A nanobody against a NUDIX hydrolase, step by step

The target was a NUDIX hydrolase from Criibacterium bergeronii, possibly a single domain of the enzyme. The site combined a charged, polar region of helix, strand and loop with a largely hydrophobic loop.

Target sequence: MTTEDYKNETMEPVISEKKIYTGKYISLKVQTVEKSSGYTQREIITHPGTLCLILLTDENKLVMNRIYRKAAETFSLEVLSRQVRASESYFDTIINEAQKNLGYEVIDLTPIYNNYASINYSTEKVYTFIAKGKKIKDVVAPFDVQILEVGLDELLDDKYSREIIDSKTVLAINYLKSNKDNF

Starting nanobody: EVQLVESGGGLVQPGGSLRLSCAASGRIDDVIAMGWYRQAPGKGRELVAGINYDGDLKGYADSVKGRFTISRDNAKNTLYLQMNSLRPEDTAVYYCAFHLGDDDGDYDYYDTYWGQGTLVTVSS

Modelled complex:
Amino acid sequence: MTTEDYKNETMEPVISEKKIYTGKYISLKVQTVEKSSGYTQREIITHPGTLCLILLTDENKLVMNRIYRKAAETFSLEVLSRQVRASESYFDTIINEAQKNLGYEVIDLTPIYNNYASINYSTEKVYTFIAKGKKIKDVVAPFDVQILEVGLDELLDDKYSREIIDSKTVLAINYLKSNKDNF
Amino acid sequence: EVQLVESGGGLVQPGGSLRLSCAASGRIDDVIAMGWYRQAPGKGRELVAGINYDGDLKGYADSVKGRFTISRDNAKNTLYLQMNSLRPEDTAVYYCAFHLGDDDGDYDYYDTYWGQGTLVTVSS
Repeated sequence: MTTEDYKNETMEPVISEKKIYTGKYISLKVQTVEKSSGYTQREIITHPGTLCLILLTDENKLVMNRIYRKAAETFSLEVLSRQVRASESYFDTIINEAQKNLGYEVIDLTPIYNNYASINYSTEKVYTFIAKGKKIKDVVAPFDVQILEVGLDELLDDKYSREIIDSKTVLAINYLKSNKDNF
Repeated sequence: EVQLVESGGGLVQPGGSLRLSCAASGRIDDVIAMGWYRQAPGKGRELVAGINYDGDLKGYADSVKGRFTISRDNAKNTLYLQMNSLRPEDTAVYYCAFHLGDDDGDYDYYDTYWGQGTLVTVSS
């Protein structure tokens, strides 16, 4: 047995907590935590999580949402997403909302990722699903919403690639590139 | 549940004006956007004008810019469309729509409520 049998696990026990802000979607709290070197503070954003859907048409076009993101002060071309709500079935919610709001039948809905969005300071987890979508009706979106069907090869064009600035969308596109023959 | 009732349609000569109203009742706390849409015979429903809940963002179809004005009276829960300089191609059934965000006002996925429509006829 050597001194290199190193095993250490630090949980950073919470000594106290102060809630700084409670908003409609996020909250900010500061925890005082115990470390081997004393106490320090951790700033934590609480977020309920995000459902993310990679929806591919029969023509292998990706259904995307072009949306203004206030935090970035620009338009972002994104895979479909929404905030997680308490007590919901993710499968049923995705299937029903895609049909009602987008006019797509969802086929073979499959979870592929479960990751943190910004693990250093946020509790937000992103639950990513992939499915095939068949357009079964036209639906009218709000005036400022743009839903697009973009071919996978078209995503390389400047007019689309310049607006790919969202991490879950970058991850989705790379997943599709790595698995192109499966779709 | 949201219920929408349009009014103000009718027959008008080219160059005339109409003001459409859409009265909303029920739960409107989570409205993210509202709009006027129209459908001419044999055509799909198209956006005419839209407005967000705060009223500081508005959008218009190119065919109506400068002639139509969308507005909202939050105290009366009523959406308006002022239509000036009407043309025969504006003839359609006009519908109002309210788009409600999910429980948290997230507009990536939304519920849409429609009125019954009001007919506008611009006779040549």

Residues are numbered sequentially along each chain, without an antibody scheme. All structures and binding outcomes here were computed, and none has been measured.

At the start, the binder's A33, L47 and L57 surrounded target F143, while its framework Y37 and W114 met target V140. CDR3 reached across the rest, touching target Y25, R82, N101 and P142 and forming salt bridges to R85 and K100. Every mutation was made in the binder and compared with the baseline, the best design up to that point.

The first step, G59M+D104I+Y110T, was predicted to bind far worse. No reliable pose emerged. In the baseline, G59 in CDR2 had grazed target F143, while D104 and Y110 in CDR3 had hydrogen bonded to target Y25 and N101. Crowding or lost polar contacts could have been responsible, but the mutations could not be separated.

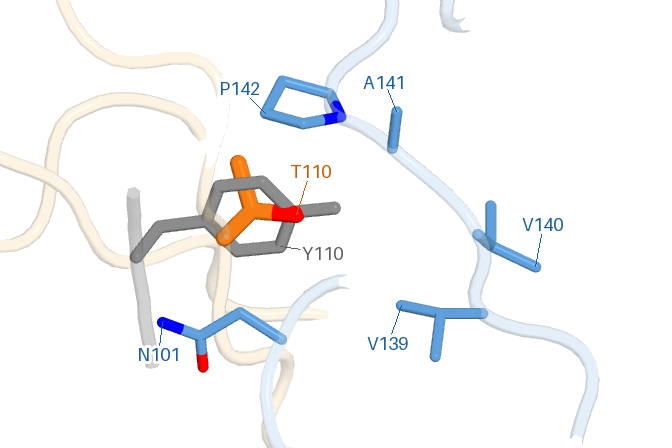
Y110T near target N101 and P142, with the old side chain gray, the new one orange and target residues blue. Throughout, dashed lines are the polar contacts of just the one model drawn; only those that persist from model to model count as bonds in the text.

Judged against the baseline, Y109F left predicted binding about the same. The CDR3 tyrosine had rested against target R82 and E97; phenylalanine lay against E97 and N101, and binder Y110 lost its hydrogen bond to the N101 backbone. The hydroxyl at 109 seemed dispensable, and the baseline stayed.

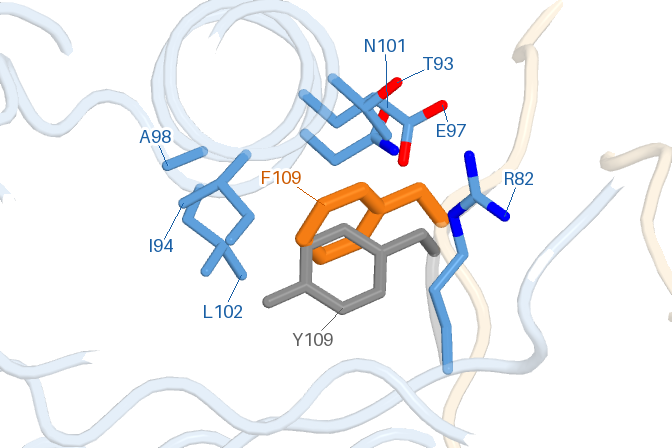
Y109F among target R82, E97 and N101.

With Y109S, predicted affinity went up. Serine only brushed target R82, R85 and E97. Elsewhere, binder L57 gained contact with target D144 and binder H99 with target V140, although Y37 lost its hydrogen bond to the target backbone. A small polar residue may have suited these charged surroundings better than either ring. This became the baseline.

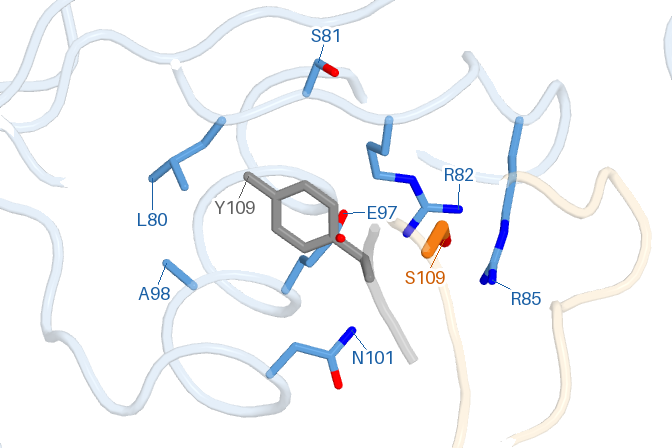
Y109S among target R82, R85 and E97.

H99F+D104Y appeared neutral in the prediction. Phenylalanine kept histidine's contacts with target A141 and P142, but not V140. Tyrosine leaned on target Y25, which aspartate by now only grazed. Binder Y37 regained its hydrogen bond and G105 lost one to target Y25, so gains and losses may have cancelled. Neither mutation was kept at this step.

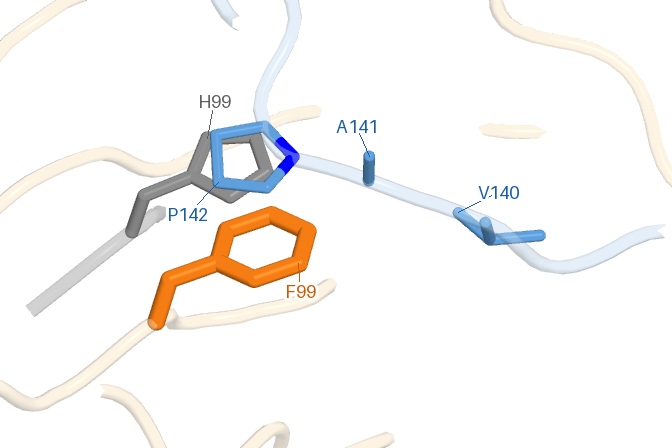
H99F beside target V140, A141 and P142.

L57P+H99I+G105D was expected to bind much more weakly than the baseline. The model could not place it with confidence. L57 had covered target F143 and D144, H99 had lain along V140 to P142, and G105 had bonded through its backbone to target Y25. Adding a proline or removing a glycine can distort a loop, though no single cause was isolated.

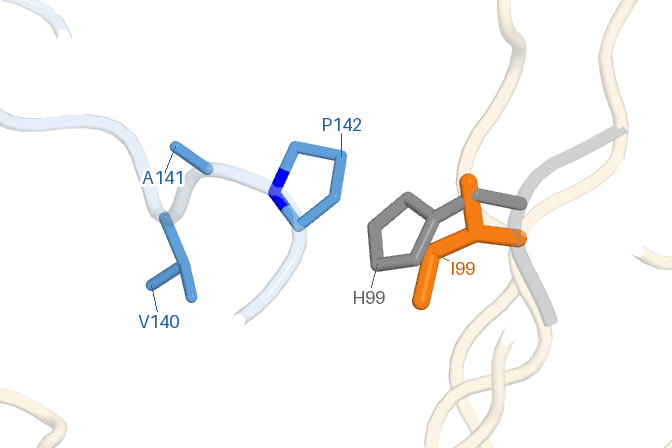
H99I beside target V140, A141 and P142.

For Y110W, the computed verdict was neutral. Tryptophan kept tyrosine's contacts with target N101, A141 and P142 and reached V145, but gave up the hydrogen bonds to N101. Extra nonpolar surface perhaps offset that loss. The baseline was unchanged.

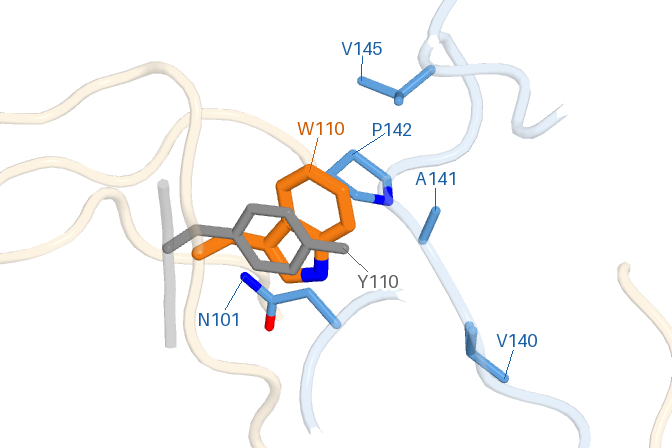
Y110W near target N101, P142 and V145.

The H99F+D104Y+Y107E variant was predicted to bind better. F99 spanned target V140 to P142, and Y104 lay against target R85 with a backbone hydrogen bond to Q83. Y107 had only skimmed target I67, whereas E107 met Y25 and formed a salt bridge with R69. Binder D108 and S109 also gained hydrogen bonds, to target R82 and K100 respectively.

Because H99F+D104Y had been neutral, Y107E made the difference in that background, plausibly by bringing an acid to a basic patch and helping to seat CDR3. All three were carried forward.

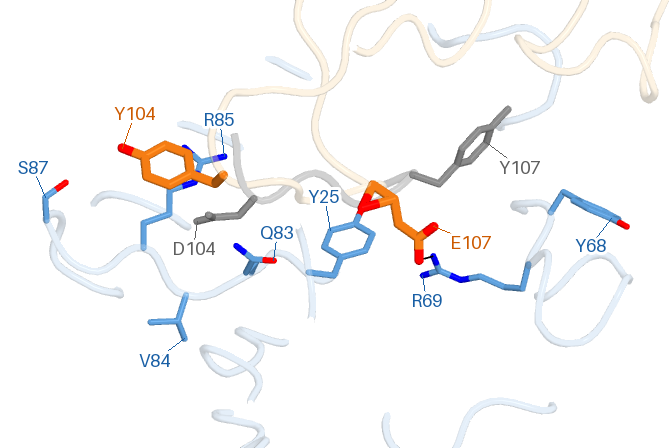
D104Y and Y107E near target Y25, R69, Q83 and R85.

Relative to this baseline, N52S+D108Y diminished predicted binding. In CDR2, serine retained little of asparagine's contact with target F143. D108 had made a salt bridge with target R69 and hydrogen bonds to S81 and R82; tyrosine instead lay among L80, R82, E97 and L102, and the pose moved. The new contacts apparently did not repay the losses, and the pair was dropped.

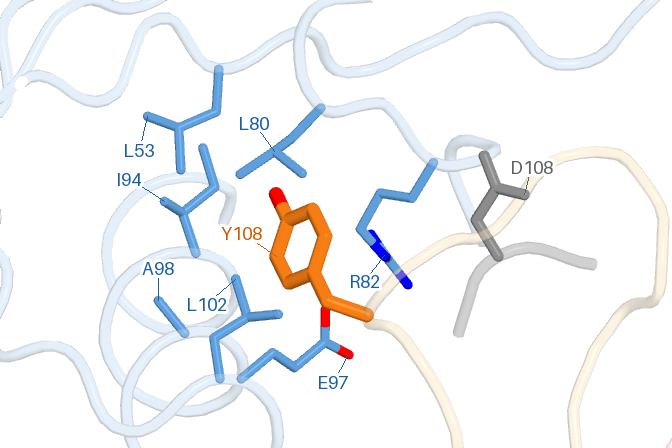
D108Y near target L80, R82, E97 and L102, with the old binder laid onto the new pose.

With Y110W on the current baseline, predicted affinity went down. Tryptophan again reached target V145 and kept a backbone hydrogen bond to N101, but lost tyrosine's bonds to target K100 and the N101 backbone. Once neutral, the swap may have cost more now that the loop was seated differently. Tyrosine stayed.

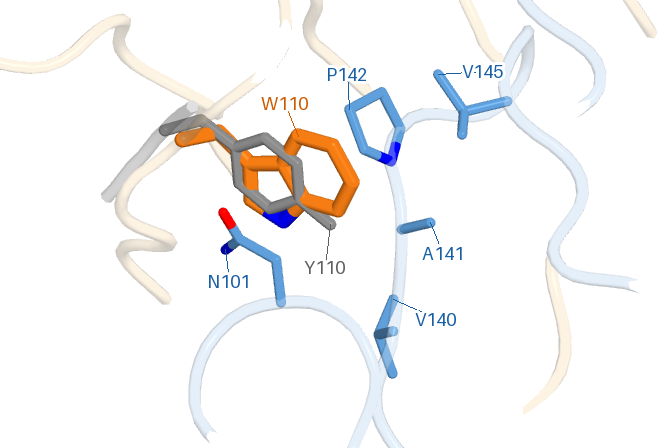
Y110W beside target N101, A141, P142 and V145.

In the modelling, F99D+Y104F+G105S appeared to compromise binding severely. No dependable pose was found. F99 had covered target V140 to P142, Y104 had engaged target Q83 and R85, and G105 had sat lightly by K24 and Y25. A charge against the hydrophobic loop was a plausible culprit, but was not tested alone.

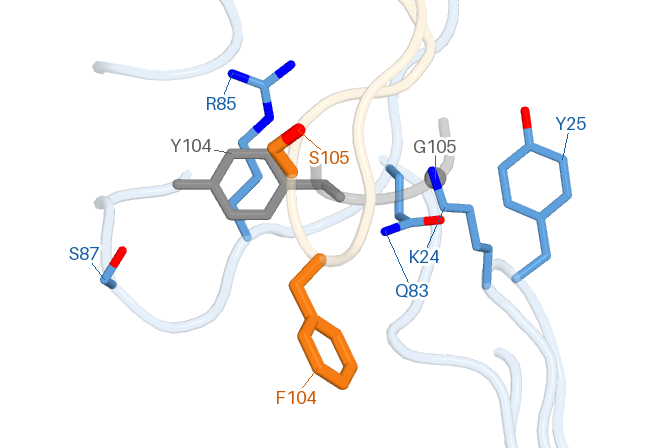
Y104F and G105S near target Y25, Q83 and R85, with the variant laid onto the earlier design's pose.

D106N+E107H+Y110R was expected to show far weaker binding than the baseline. N106 lost aspartate's hydrogen bond to the target Q83 backbone, H107 left target Y25 and R69 for P142 and V145, and R110 gave up tyrosine's hold on N101, merely grazing K100. The pose shifted, and binder D102 and D108 lost their salt bridges. Making CDR3 less negative probably suited this arginine-rich surface poorly.

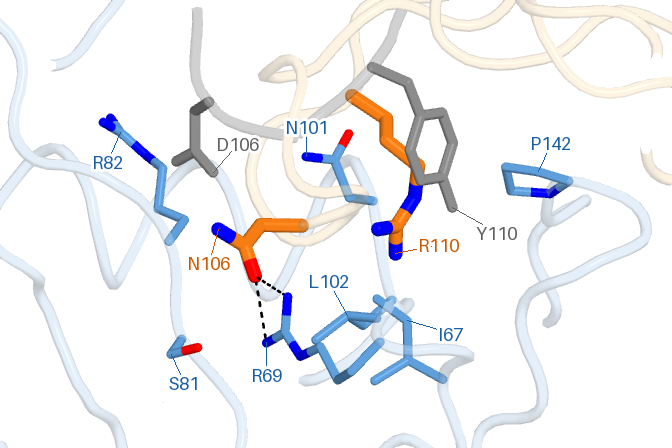
Y110R and D106N near target R69, R82, N101 and P142.

Turning to A33S+D111N, the computed verdict was favorable. S33 in CDR1 touched target F143 as alanine had, and N111 replaced aspartate's salt bridge to target K100 with a hydrogen bond. Binder D108 also no longer sat close to the like charge of target E78. These modest changes did not clearly explain the gain or assign it to either mutation. Both entered the baseline.

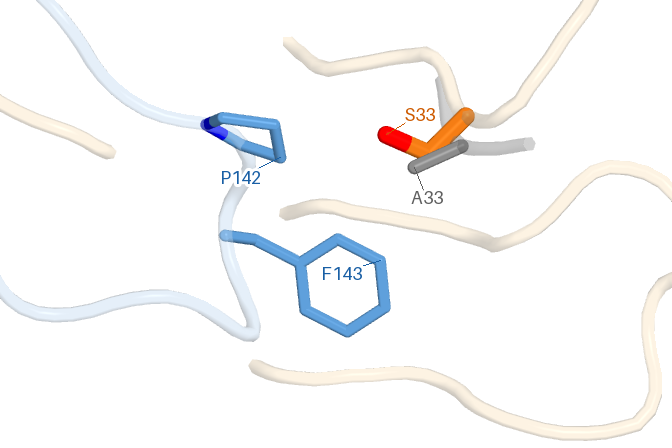
A33S beside target P142 and F143.

The I51M+F99I+Y104H variant was modelled to bind far worse. Position 51 in CDR2 hardly met target F143 either way, and H104 stayed against target R85, adding a hydrogen bond. Isoleucine at 99, however, kept only P142 of the stretch that phenylalanine had covered, and binder S33 and N52 lost target F143. A looser grip on that loop was a likely reason.

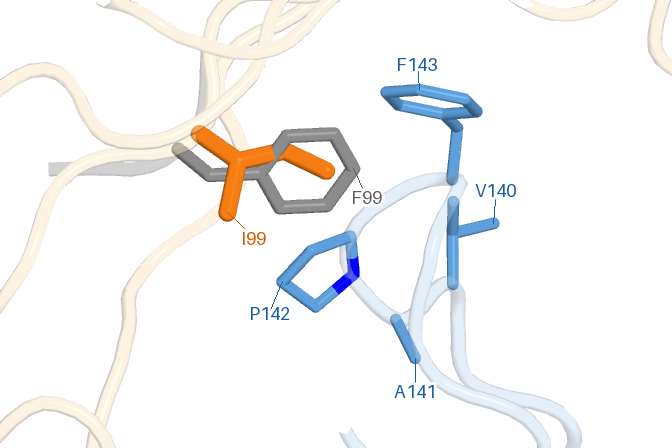
F99I beside target V140, A141, P142 and F143.

Measured only by prediction, I28T+Y110W greatly diminished binding against the baseline. Neither residue at 28, in CDR1, had lasting target contact. W110 kept its backbone hydrogen bonds to target K100 and N101 and added A141 and V145, but lost tyrosine's bond to the N101 backbone. The contacts did not explain so large a drop, and an indirect effect of I28T remained possible.

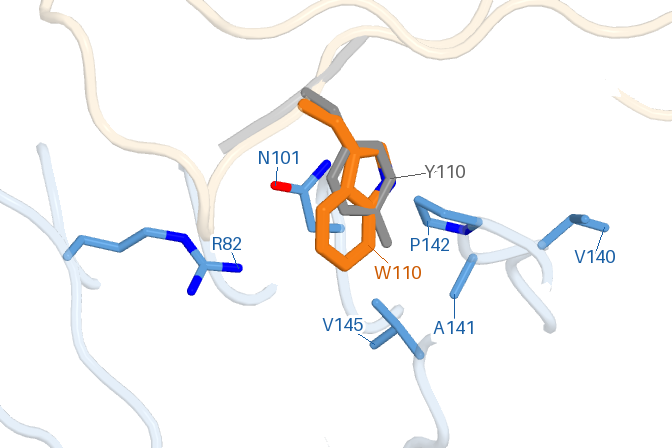
Y110W near target R82, N101, P142 and V145.

With D106E+D108T+S109V, predicted affinity fell sharply. E106 still touched target R82 and Q83 but lost the hydrogen bond to Q83. T108 traded the salt bridge with target R69 for contact with N65. S109 had by now been hydrogen bonding to target R85, E97 and K100, which valine's side chain could not do. The pose shifted, consistent with a polar network coming apart.

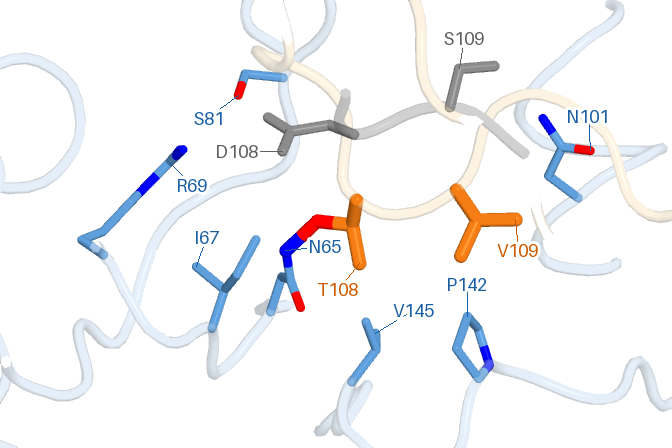
S109V and D108T near target N65, R69, S81 and N101.

G50H+D106Y appeared, in the computation, to weaken binding greatly. It yielded no trustworthy pose. G50 in CDR2 had lain just at the edge of target F143, and D106 had fitted against target R82 and Q83. Either ring might have been too bulky for its place.

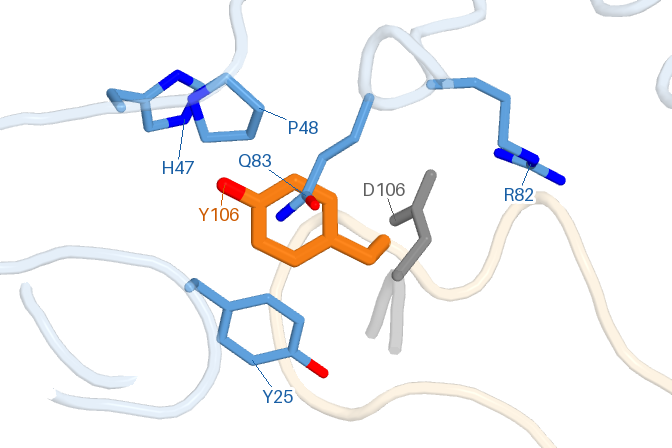
D106Y near target Y25, R82 and Q83, with the variant laid onto the earlier design's pose.

E107D was expected to bind far more weakly than the baseline. In that baseline, glutamate showed no salt bridge to target R69, but lay against target Y25 and bonded to it through the backbone. Aspartate held no stable contact. Binder D106 and S109 also lost target R82, although D108 gained contact with it, and S109 lost its bond to K100. Since the charge was unchanged, glutamate's extra length probably mattered.

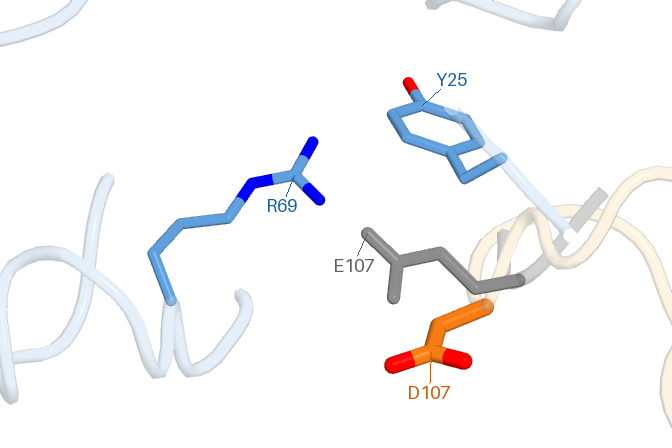
E107D beside target Y25 and R69.

The best design overall was therefore A33S+H99F+D104Y+Y107E+Y109S+D111N. It was predicted to bind far better than the starting nanobody, with a confidently modelled interface.

Final sequence: EVQLVESGGGLVQPGGSLRLSCAASGRIDDVISMGWYRQAPGKGRELVAGINYDGDLKGYADSVKGRFTISRDNAKNTLYLQMNSLRPEDTAVYYCAFFLGDDYGDEDSYNTYWGQGTLVTVSS

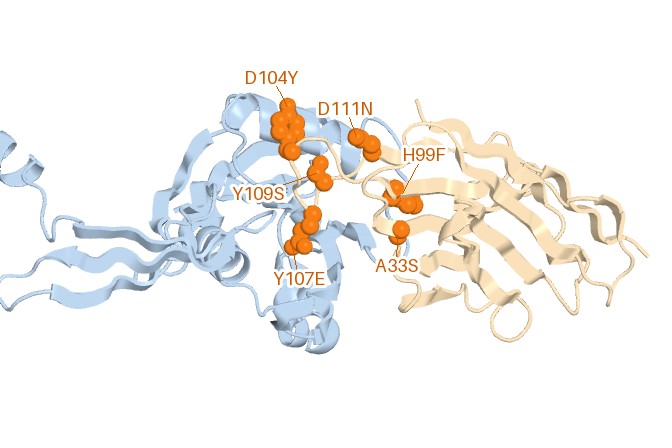
The whole final complex, with the target pale blue, the binder pale orange and side chains that differ from the start as orange spheres.

The predictions favored a binder that enclosed the target's V140 to F143 loop with uncharged side chains: phenylalanine at 99, framework Y37, L47 and W114, and S33, N52 and L57 around F143. Across the polar region, they favored an acidic CDR3, with binder D102 at target R85, D106 at R82 and Q83, D108 at R69, and glutamate at 107 reaching Y25. Binder Y104 lay against target R85, a small polar serine suited 109, and tyrosine at 110 linked target N101 and P142. Neutral N111 sufficed beside target K100.

The clearest things to avoid, from single mutations, were shortening E107, keeping a ring at 109 and, in the improved loop, enlarging Y110 to tryptophan. Variants that replaced D106 or D108, put isoleucine or aspartate at 99, or replaced the glycines at 50, 59 or 105 were also predicted to bind worse, though always alongside other mutations.